# Side-chain replacements in an antibody Fv modelled against ribosomal protein S23

The target is the 30S ribosomal protein S23 of an unclassified Mesotoga, or possibly one domain of it: MSTSYKDLHVWQLSMDYVTEIYKLTRDFPDYEKYGLGSQLQRSAVSIPSNIAEGSGRQHRKEFIQFLYLARGSLLESLTQLAIANRLGYINDCSLESTENVGTKINMMINKLISSLKKPGL

The binder is an antibody Fv, whose starting sequences are: VH: QVQLVQSGSELKKPGASVKVSCKASEYTFTSRSMNWVKQAPGQGFEWMGWINTYAGRPTYAQGFTGRFVFSLDTSVSTAYLQISSLKAEDTATYYCANLVTKGKAYWGQGTTVTVSS VL: DVVMTQTPPSLPVNPGEPASISCRSSQSLPEEYAINGLHWYLQKPGQSPQLLIYKASNRASGVPDRFSGSGSGTDFTLKISWVEAEDVGVYFCSQDYLNPITFGGGTKLEIK

Predicted complex (target, then binder):
């Protein structure tokens, strides 16, 4: 029953994004493991978590609400990535590659929201 | 187009120091990281680390955490590599580079440091 | 560290013939999300490296169509559909997916 969210491409891509975030934060200075590193990991994990939770709700409106939460978490993580790059924790190539995946997730979330907003009766 | 122009080759004795410069032009210096790469004679490339040109924070690869210092002078759009207590194994060509971003990569012409007694 | 194993180390080729160079990574380099950090460079004699292929299969600006890249995961290939005299030099792959950035050992392409 609840495994249907694992078939969503946006959930699958968000899981890959989380994996990437954990790889990047591994190289952060030790003093950031409880700071920016932890914050970035939490915001990234929230993306697929909200997608999965929303998919388990009975109403389209609830799913849409959780998709907006997932998108909010995505934007938070992208901001934290930009901060990490400015602080010198991740290089320009890593930032670009991760932002490209984030852009794909954003597009998928928006498309799913639009699909759910279509007038049902 | 981006240009990275390095200082001239150097002949040094063991125990001396060298400071290689890399002057950037044709782009906003603080918008791209500067990487340093070592190529020993007859060998492949070894990434030494990078410096974030916005924050000035260096990151060194393992093996380059002691005698090697990356620094900047943003007023003249220049990055520096300083190697102290030179050893024979430091004999190499050193490159500064903007590595791949948006399908482009730029390398300096290289600076050969020769350490000879 | 991601070890990049490049073969062959030397590649003598007659002008006009195809050439193929292999690069194998010790860890998978994901492709489907534009995170593939596998690149190919050419260092011509006496010159600094120049980018040929980025993200496994994309030609850099000004690179002739006879150069192509392919591969995914751990196995990557650079192909030259016909070799010209100006192609002489050392070819190497690099990965910038995980720190430290690492390079293949190089392939010296020579005209017979």
């Amino acid at each position: 029953m609840s495994t249907s969210y694992k078939d969503l491409h946006v959930w699958q891509l968000s899981m890959d994004y989380v994996t990437e975030i954990y790889k990047l934060t591994r190289d952060f200075p030790d003093y950031e493991k409880y700071g920016l590193g932890s914050q970035l990991q939490r915001s990234a994990v929230s993306i697929p978590s909200n997608i999965a939770e929303g998919s388990g709700r009975q109403h389209r409106k609830e799913f849409i609400q959780f998709l907006y939460l997932a998108r909010g978490s995505l934007l938070e993580s992208l901001t934290q990535l930009a901060i990490a790059n400015r602080l010198g924790y991740i290089n320009d190539c890593s930032l670009e590659s991760t932002e490209n995946v984030g852009t794909k997730i954003n597009m998928m979330i928006n498309k799913l929201i639009s699909s759910l907003k279509k007038p049902g009766l | 187009q981006v240009q990275l122009v390095q200082s001239g080759s150097e002949l040094k004795k063991p125990g001396a120091s060298v400071k290689v410069s890399c002057k950037a032009s044709e782009y906003t210096f603080t918008s791209r990281s500067m990487n340093w790469v070592k190529q020993a004679p007859g060998q492949g490339f070894e990434w030494m680390g990078w410096i974030n040109t916005y924050a000035g924070r260096p990151t060194y690869a393992q093996g380059f955490t002691g005698r090697f210092v990356f620094s900047l002078d943003t007023s003249v759009s220049t990055a520096y590599l300083q190697i102290s207590s030179l050893k024979a194994e430091d004999t190499a060509t050193y490159y500064c580079a903007n590595l791949v971003t948006k399908g482009k990569a730029y390398w300096g012409q290289g600076t050969t440091v020769t350490v000879s007694s | 560290d991601v070890v990049m194993t490049q073969t062959p180390p030397s590649l003598p080729v007659n002008p006009g013939e195809p050439a193929s160079i292999s690069c194998r990574s010790s860890q998978s380099l994901p492709e489907e999300y534009a995170i593939n950090g596998l690149h190919w460079y050419l260092q011509k004699p006496g010159q600094s490296p120049q980018l040929l292929i980025y993200k496994a299969s994309n030609r850099a600006s000004g690179v002739p169509d006879r150069f192509s890249g392919s591969g995914s995961g751990t196995d990557f290939t650079l192909k030259i559909s016909w070799v010209e005299a100006e192609d002489v030099g050392v070819y190497f792959c690099s990965q910038d997916y995980l720190n430290p950035i690492t390079f293949g050992g190089g392939t010296k392409l020579e005209i017979k």

The site on the target combines helical surfaces, spanning L13 to L24, N85 to L87 and D92 to K104, with loop residues P29 and G88 to N91. It offers acidic, basic and hydrophobic side chains as well as backbone groups. Binder residues carry the label VH or VL and are numbered sequentially along each chain; all others belong to the target.

All structures and outcomes here are computed, with no binding experiment behind them. The starting design cannot be placed on the target with confidence.

## CDR-L1, CDR-H1 and CDR-H3

The first trial, VL Y33->F, removes a hydroxyl from a CDR-L1 tyrosine with no assignable contacts. The variant ranks level with the starting design and is not kept. Its placement is also uncertain, so it says little about this position.

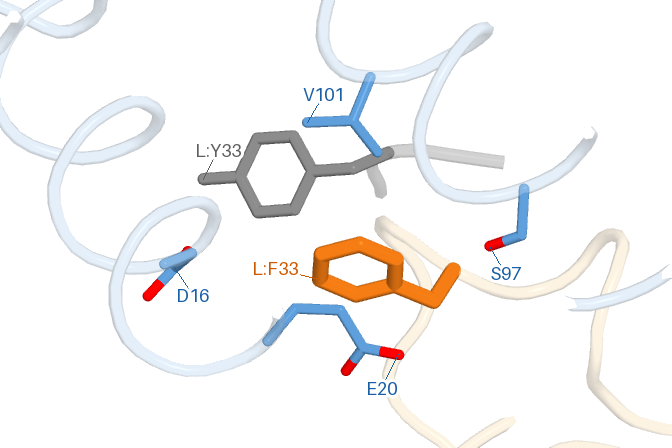
VL Y33->F near target D16, E20, S97 and V101, with the old binder laid onto the new pose, the old side chain gray, the new one orange and target residues blue. In every panel, a dashed line is a polar contact in that particular model; the text goes by what most predictions agree on, which may be fewer bonds.

VH S33->E puts an acid in CDR-H1, in place of a serine whose partners are likewise unknown. The replacement is predicted to weaken binding and is dropped. No dependable contacts are available to explain the loss.

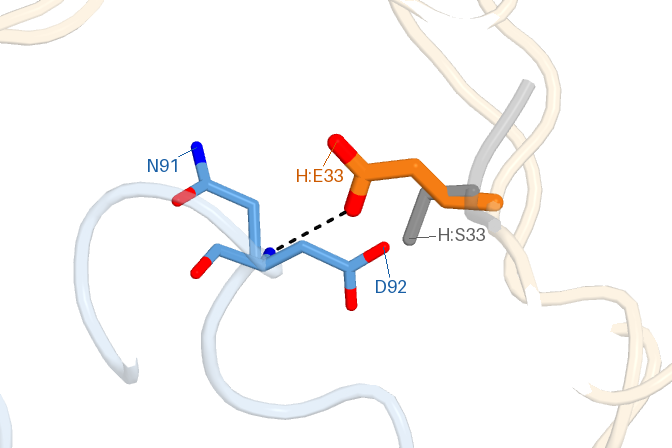
VH S33->E beside target N91 and D92.

VH K102->E reverses a charge in CDR-H3, again without known contacts. It scores below the starting design, which stays in place. Added negative charge may suit this acid-rich site poorly, but the binding geometry is too uncertain to tell.

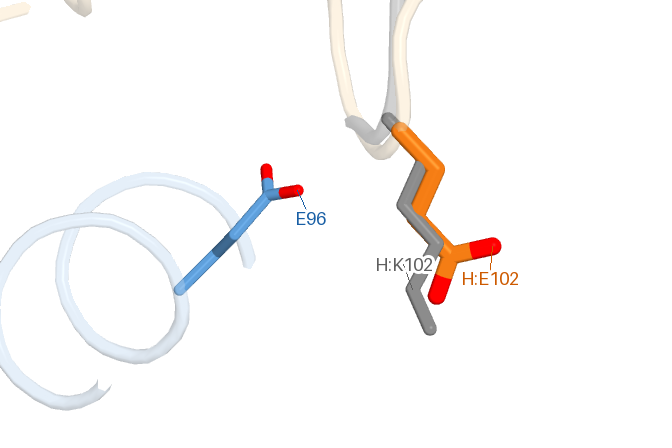
VH K102->E beside target E96.

VL L29->R exchanges a CDR-L1 leucine, also without defined partners, for a long cationic side chain. Predicted affinity increases greatly, and this becomes the best design so far. The Fv now has a credible placement, with VL R29 forming a salt bridge to E20. That pairing probably helps locate the loop, despite the positive charge of K23 nearby.

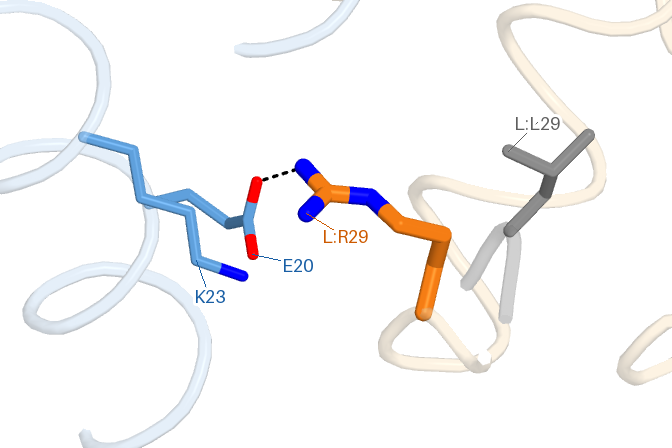
VL L29->R with target E20 and K23, the old binder laid onto the new pose.

## CDR-L1 and the helical surface

In this arrangement VL Y33 lies against D16, Y17, E20 and V101. VL Y33->N, which substitutes a small amide for the ring, ranks far lower and is rejected. Asparagine only grazes E20 and V101, and VL Y97 loses contact with S94. The position appears to need enough bulk to reach across these helices.

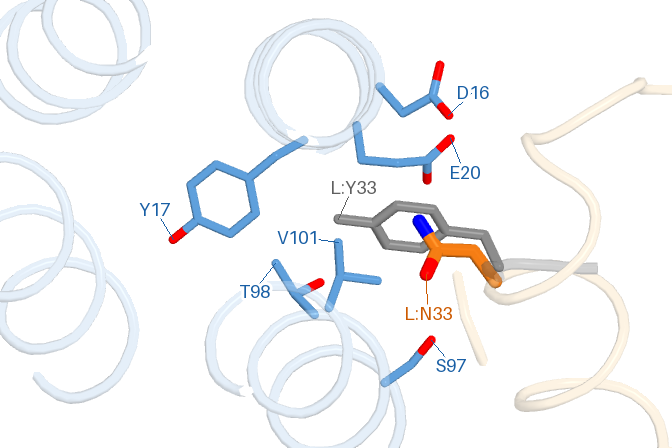
VL Y33->N among target D16, Y17, E20, S97, T98 and V101.

The next trial applies VL Y33->F to the same tyrosine and its four-sided niche, this time with VL R29 present. It is predicted to strengthen binding and is carried forward. Phenylalanine keeps the tyrosine's contacts and adds T98, while hydrogen bonds appear from VH S33 and VH N35 to N91, and from the VL N36 backbone to S97. The ring seems to be what matters, and it may settle better without a hydroxyl. A replacement that made no difference in the starting design can thus count in a later one.

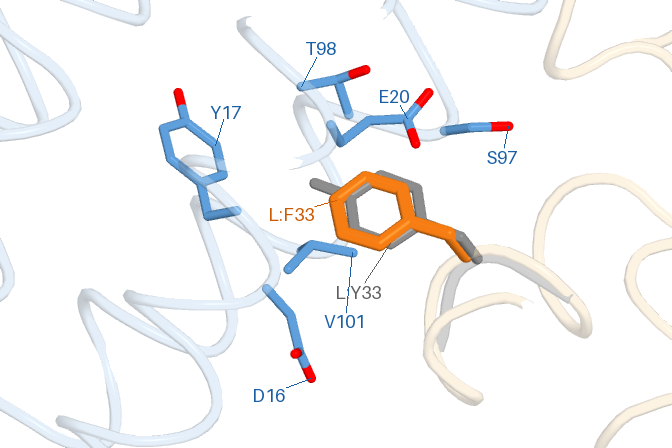
VL Y33->F among target D16, Y17, E20, S97, T98 and V101.

## The loop around G88 and N91

VH R57, in CDR-H2, rests on G88 and Y89 and hydrogen-bonds to the G88 backbone. With VH R57->T, predicted affinity decreases sharply, so arginine stays. Threonine merely brushes L87, VH A55 leaves that residue, and the bonds from VH S33 and VH N35 to N91 disappear. The short, branched side chain probably fails to reach G88, loosening the neighbouring contacts.

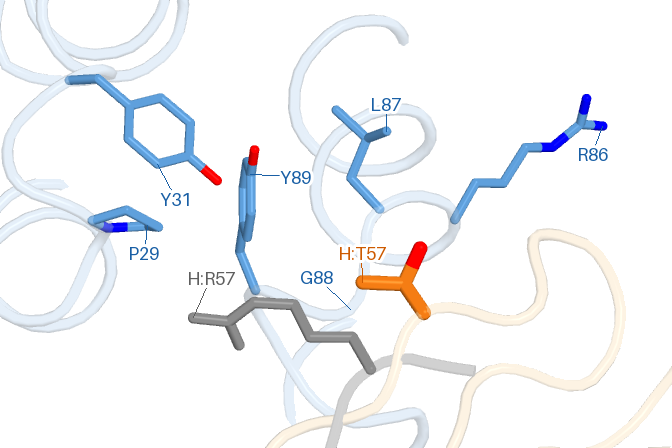
VH R57->T near target P29, Y31 and R86 to Y89.

VH S33->D + VH N35->I alters two hydrogen-bonding residues: the serine bonds to N91 and D92, and the asparagine to N91. The pair scores below the best design so far and is discarded. Aspartate keeps backbone-mediated bonds with D92 but brings like charges together, and isoleucine finds no stable partner. VH L99 gains contacts with N91 and C93 and VL Y97 bonds to E20, whereas VL F33 loses T98 and VL N36 loses S97. Repulsion and the missing N91 bonds are both plausible causes, and the trial cannot separate them.

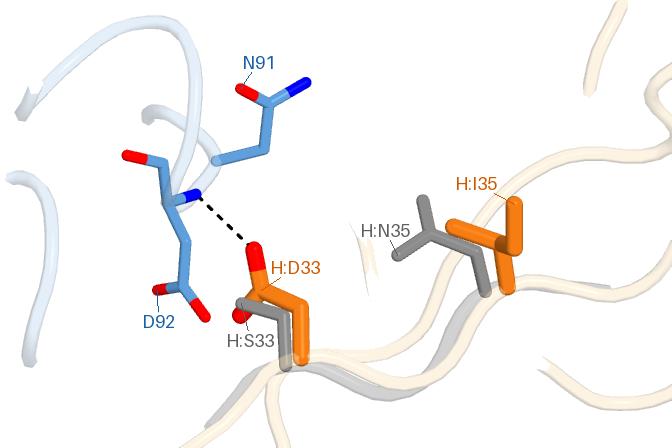
VH S33->D + VH N35->I beside target N91 and D92.

VL P100->K replaces a CDR-L3 proline that has no persistent contact with the target. The variant ranks higher and becomes the best design so far. Lysine itself only skims N91, but VL Y97 now bonds to E20, VL L98 meets L24, and VL N99 bonds to the Y89 backbone. The bonds from VH S33 and VH N35 to N91, and from VL N36 to S97, are lost. The benefit is probably indirect, perhaps because removing proline lets CDR-L3 adjust its shape.

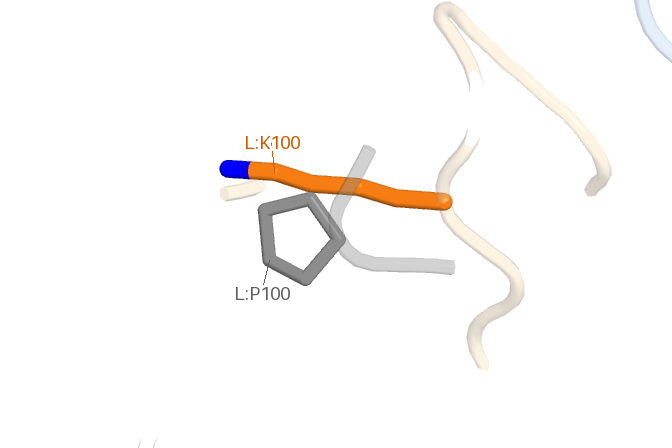
VL P100->K, with no target residue close enough to be drawn.

## The flanks at E96 and G88

VH K102 hydrogen-bonds to E96 through its own backbone. VH K102->G leaves predicted affinity essentially unchanged and is not adopted. Glycine makes the same bond, suggesting that the lysine side chain is dispensable. The earlier loss with glutamate may therefore reflect the added acid more than the missing base.

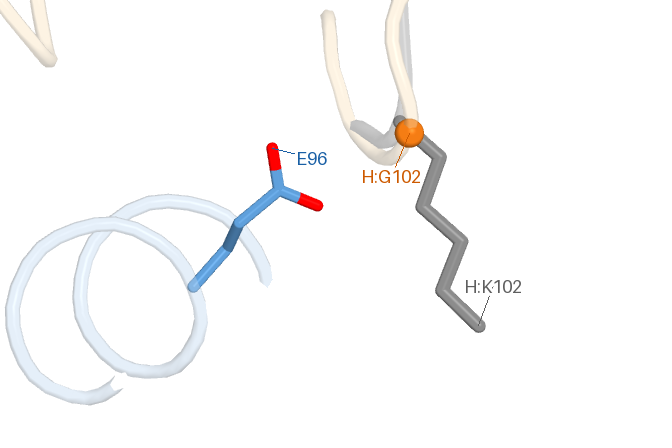
VH K102->G beside target E96.

VH R57->K retains the positive charge of the arginine that touches G88 and Y89 and bonds to the G88 backbone. It scores about level with the best design so far, which is retained. Lysine contacts G88 without the hydrogen bond; elsewhere VH T101 meets E96 and VL K55 loses its salt bridge to that residue. Reaching G88 may matter more than the particular bond.

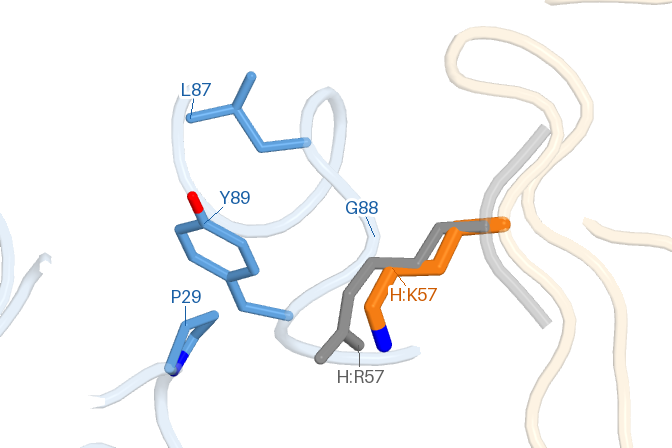
VH R57->K near target P29, L87, G88 and Y89.

## The segment from N85 to C93

VH Y54->D + VL D96->L changes a tyrosine lying against R86 and an aspartate lying against C93. Together they are predicted to strengthen binding, and both are carried forward. VH D54 forms a salt bridge with R86, and VL L96 keeps the C93 contact. VH R32 gains a salt bridge to D92, VH S33 bonds to the D92 backbone and VH T101 meets C93, although VL Y97 parts from E20. An acid suits arginine and a hydrophobic side chain suits cysteine, but neither replacement is tested alone, so the credit belongs to the pair.

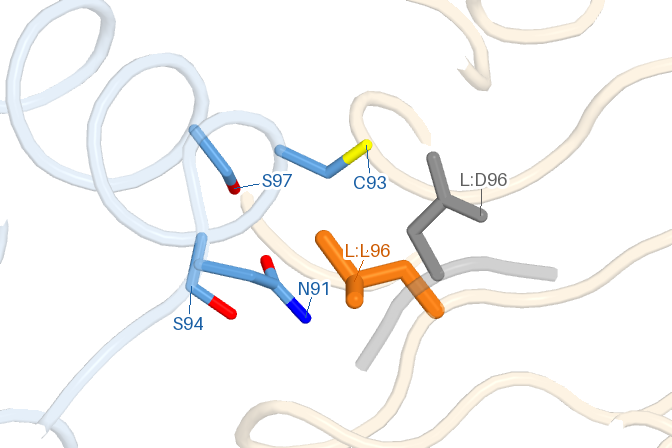
VL D96->L near target N91, C93, S94 and S97.

VH S33->N enlarges a serine that now hydrogen-bonds to both the side chain and the backbone of D92. The ranking hardly moves, and serine stays. Asparagine preserves the backbone-mediated bonds but not the one to the D92 side chain, and the salt bridges from VH D54 to R86 and VL K55 to E96 vanish. A small neutral polar residue seems acceptable here, whereas both designs with an acid at this position rank lower.

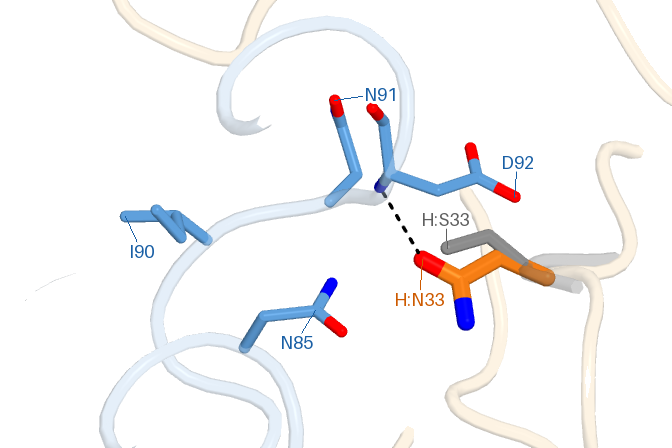
VH S33->N near target N85, I90, N91 and D92.

VH R57->N puts a short, neutral amide in place of the arginine lying on G88 and Y89. Predicted affinity is much the same, and the replacement is not kept. Asparagine still bonds to the G88 backbone, although VH D54 loses its bridge to R86, VH A55 leaves L87 and VL N36 no longer rests on S97. Neither length nor charge appears essential: what arginine, lysine and asparagine share, and threonine lacks, is contact with G88.

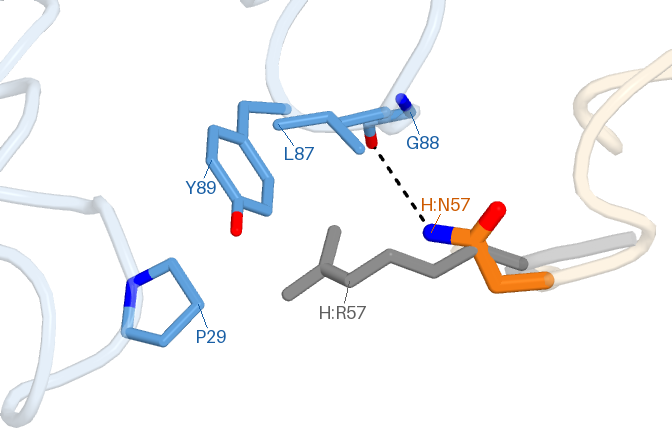
VH R57->N near target P29, L87, G88 and Y89.

## The assembled interface

The best design overall carries VH Y54->D + VL L29->R + VL Y33->F + VL D96->L + VL P100->K. It ranks far higher than the start, and its interface is predicted with confidence.

Its sequences are: VH: QVQLVQSGSELKKPGASVKVSCKASEYTFTSRSMNWVKQAPGQGFEWMGWINTDAGRPTYAQGFTGRFVFSLDTSVSTAYLQISSLKAEDTATYYCANLVTKGKAYWGQGTTVTVSS VL: DVVMTQTPPSLPVNPGEPASISCRSSQSRPEEFAINGLHWYLQKPGQSPQLLIYKASNRASGVPDRFSGSGSGTDFTLKISWVEAEDVGVYFCSQLYLNKITFGGGTKLEIK

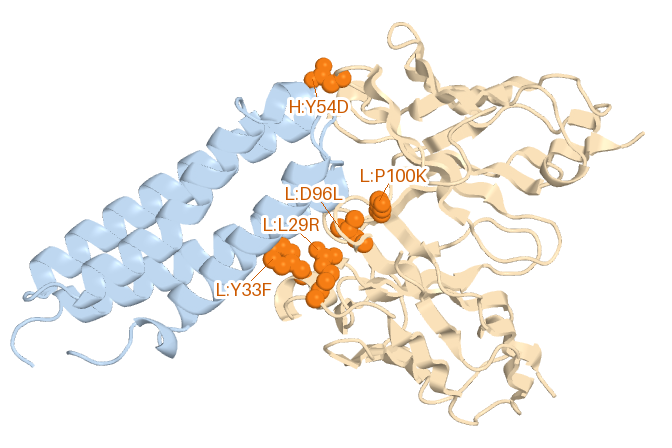
The final complex, with the target pale blue, the binder pale orange and the side chains that differ from the start as orange spheres.

On the helical surface, the predictions favor arginine at VL 29 to pair with E20 and an aromatic ring at VL 33, preferably phenylalanine, against Y17, T98 and V101. Along the loop, they favor a VH 57 side chain that reaches G88 and a small, uncharged polar residue at VH 33 beside D92. Lysine is preferred over proline at VL 100, probably for its effect on neighbouring residues.

Aspartate at VH 54 facing R86 and leucine at VL 96 against C93 are favored as a pair, though the R86 salt bridge can lapse with little predicted cost. VH W50 and VL N99, never varied, also line the modelled interface around I90 and N91. The choices to avoid are asparagine at VL 33, threonine at VH 57 and, more tentatively, acids at VH 33 or VH 102, which face the target's own D92 and E96.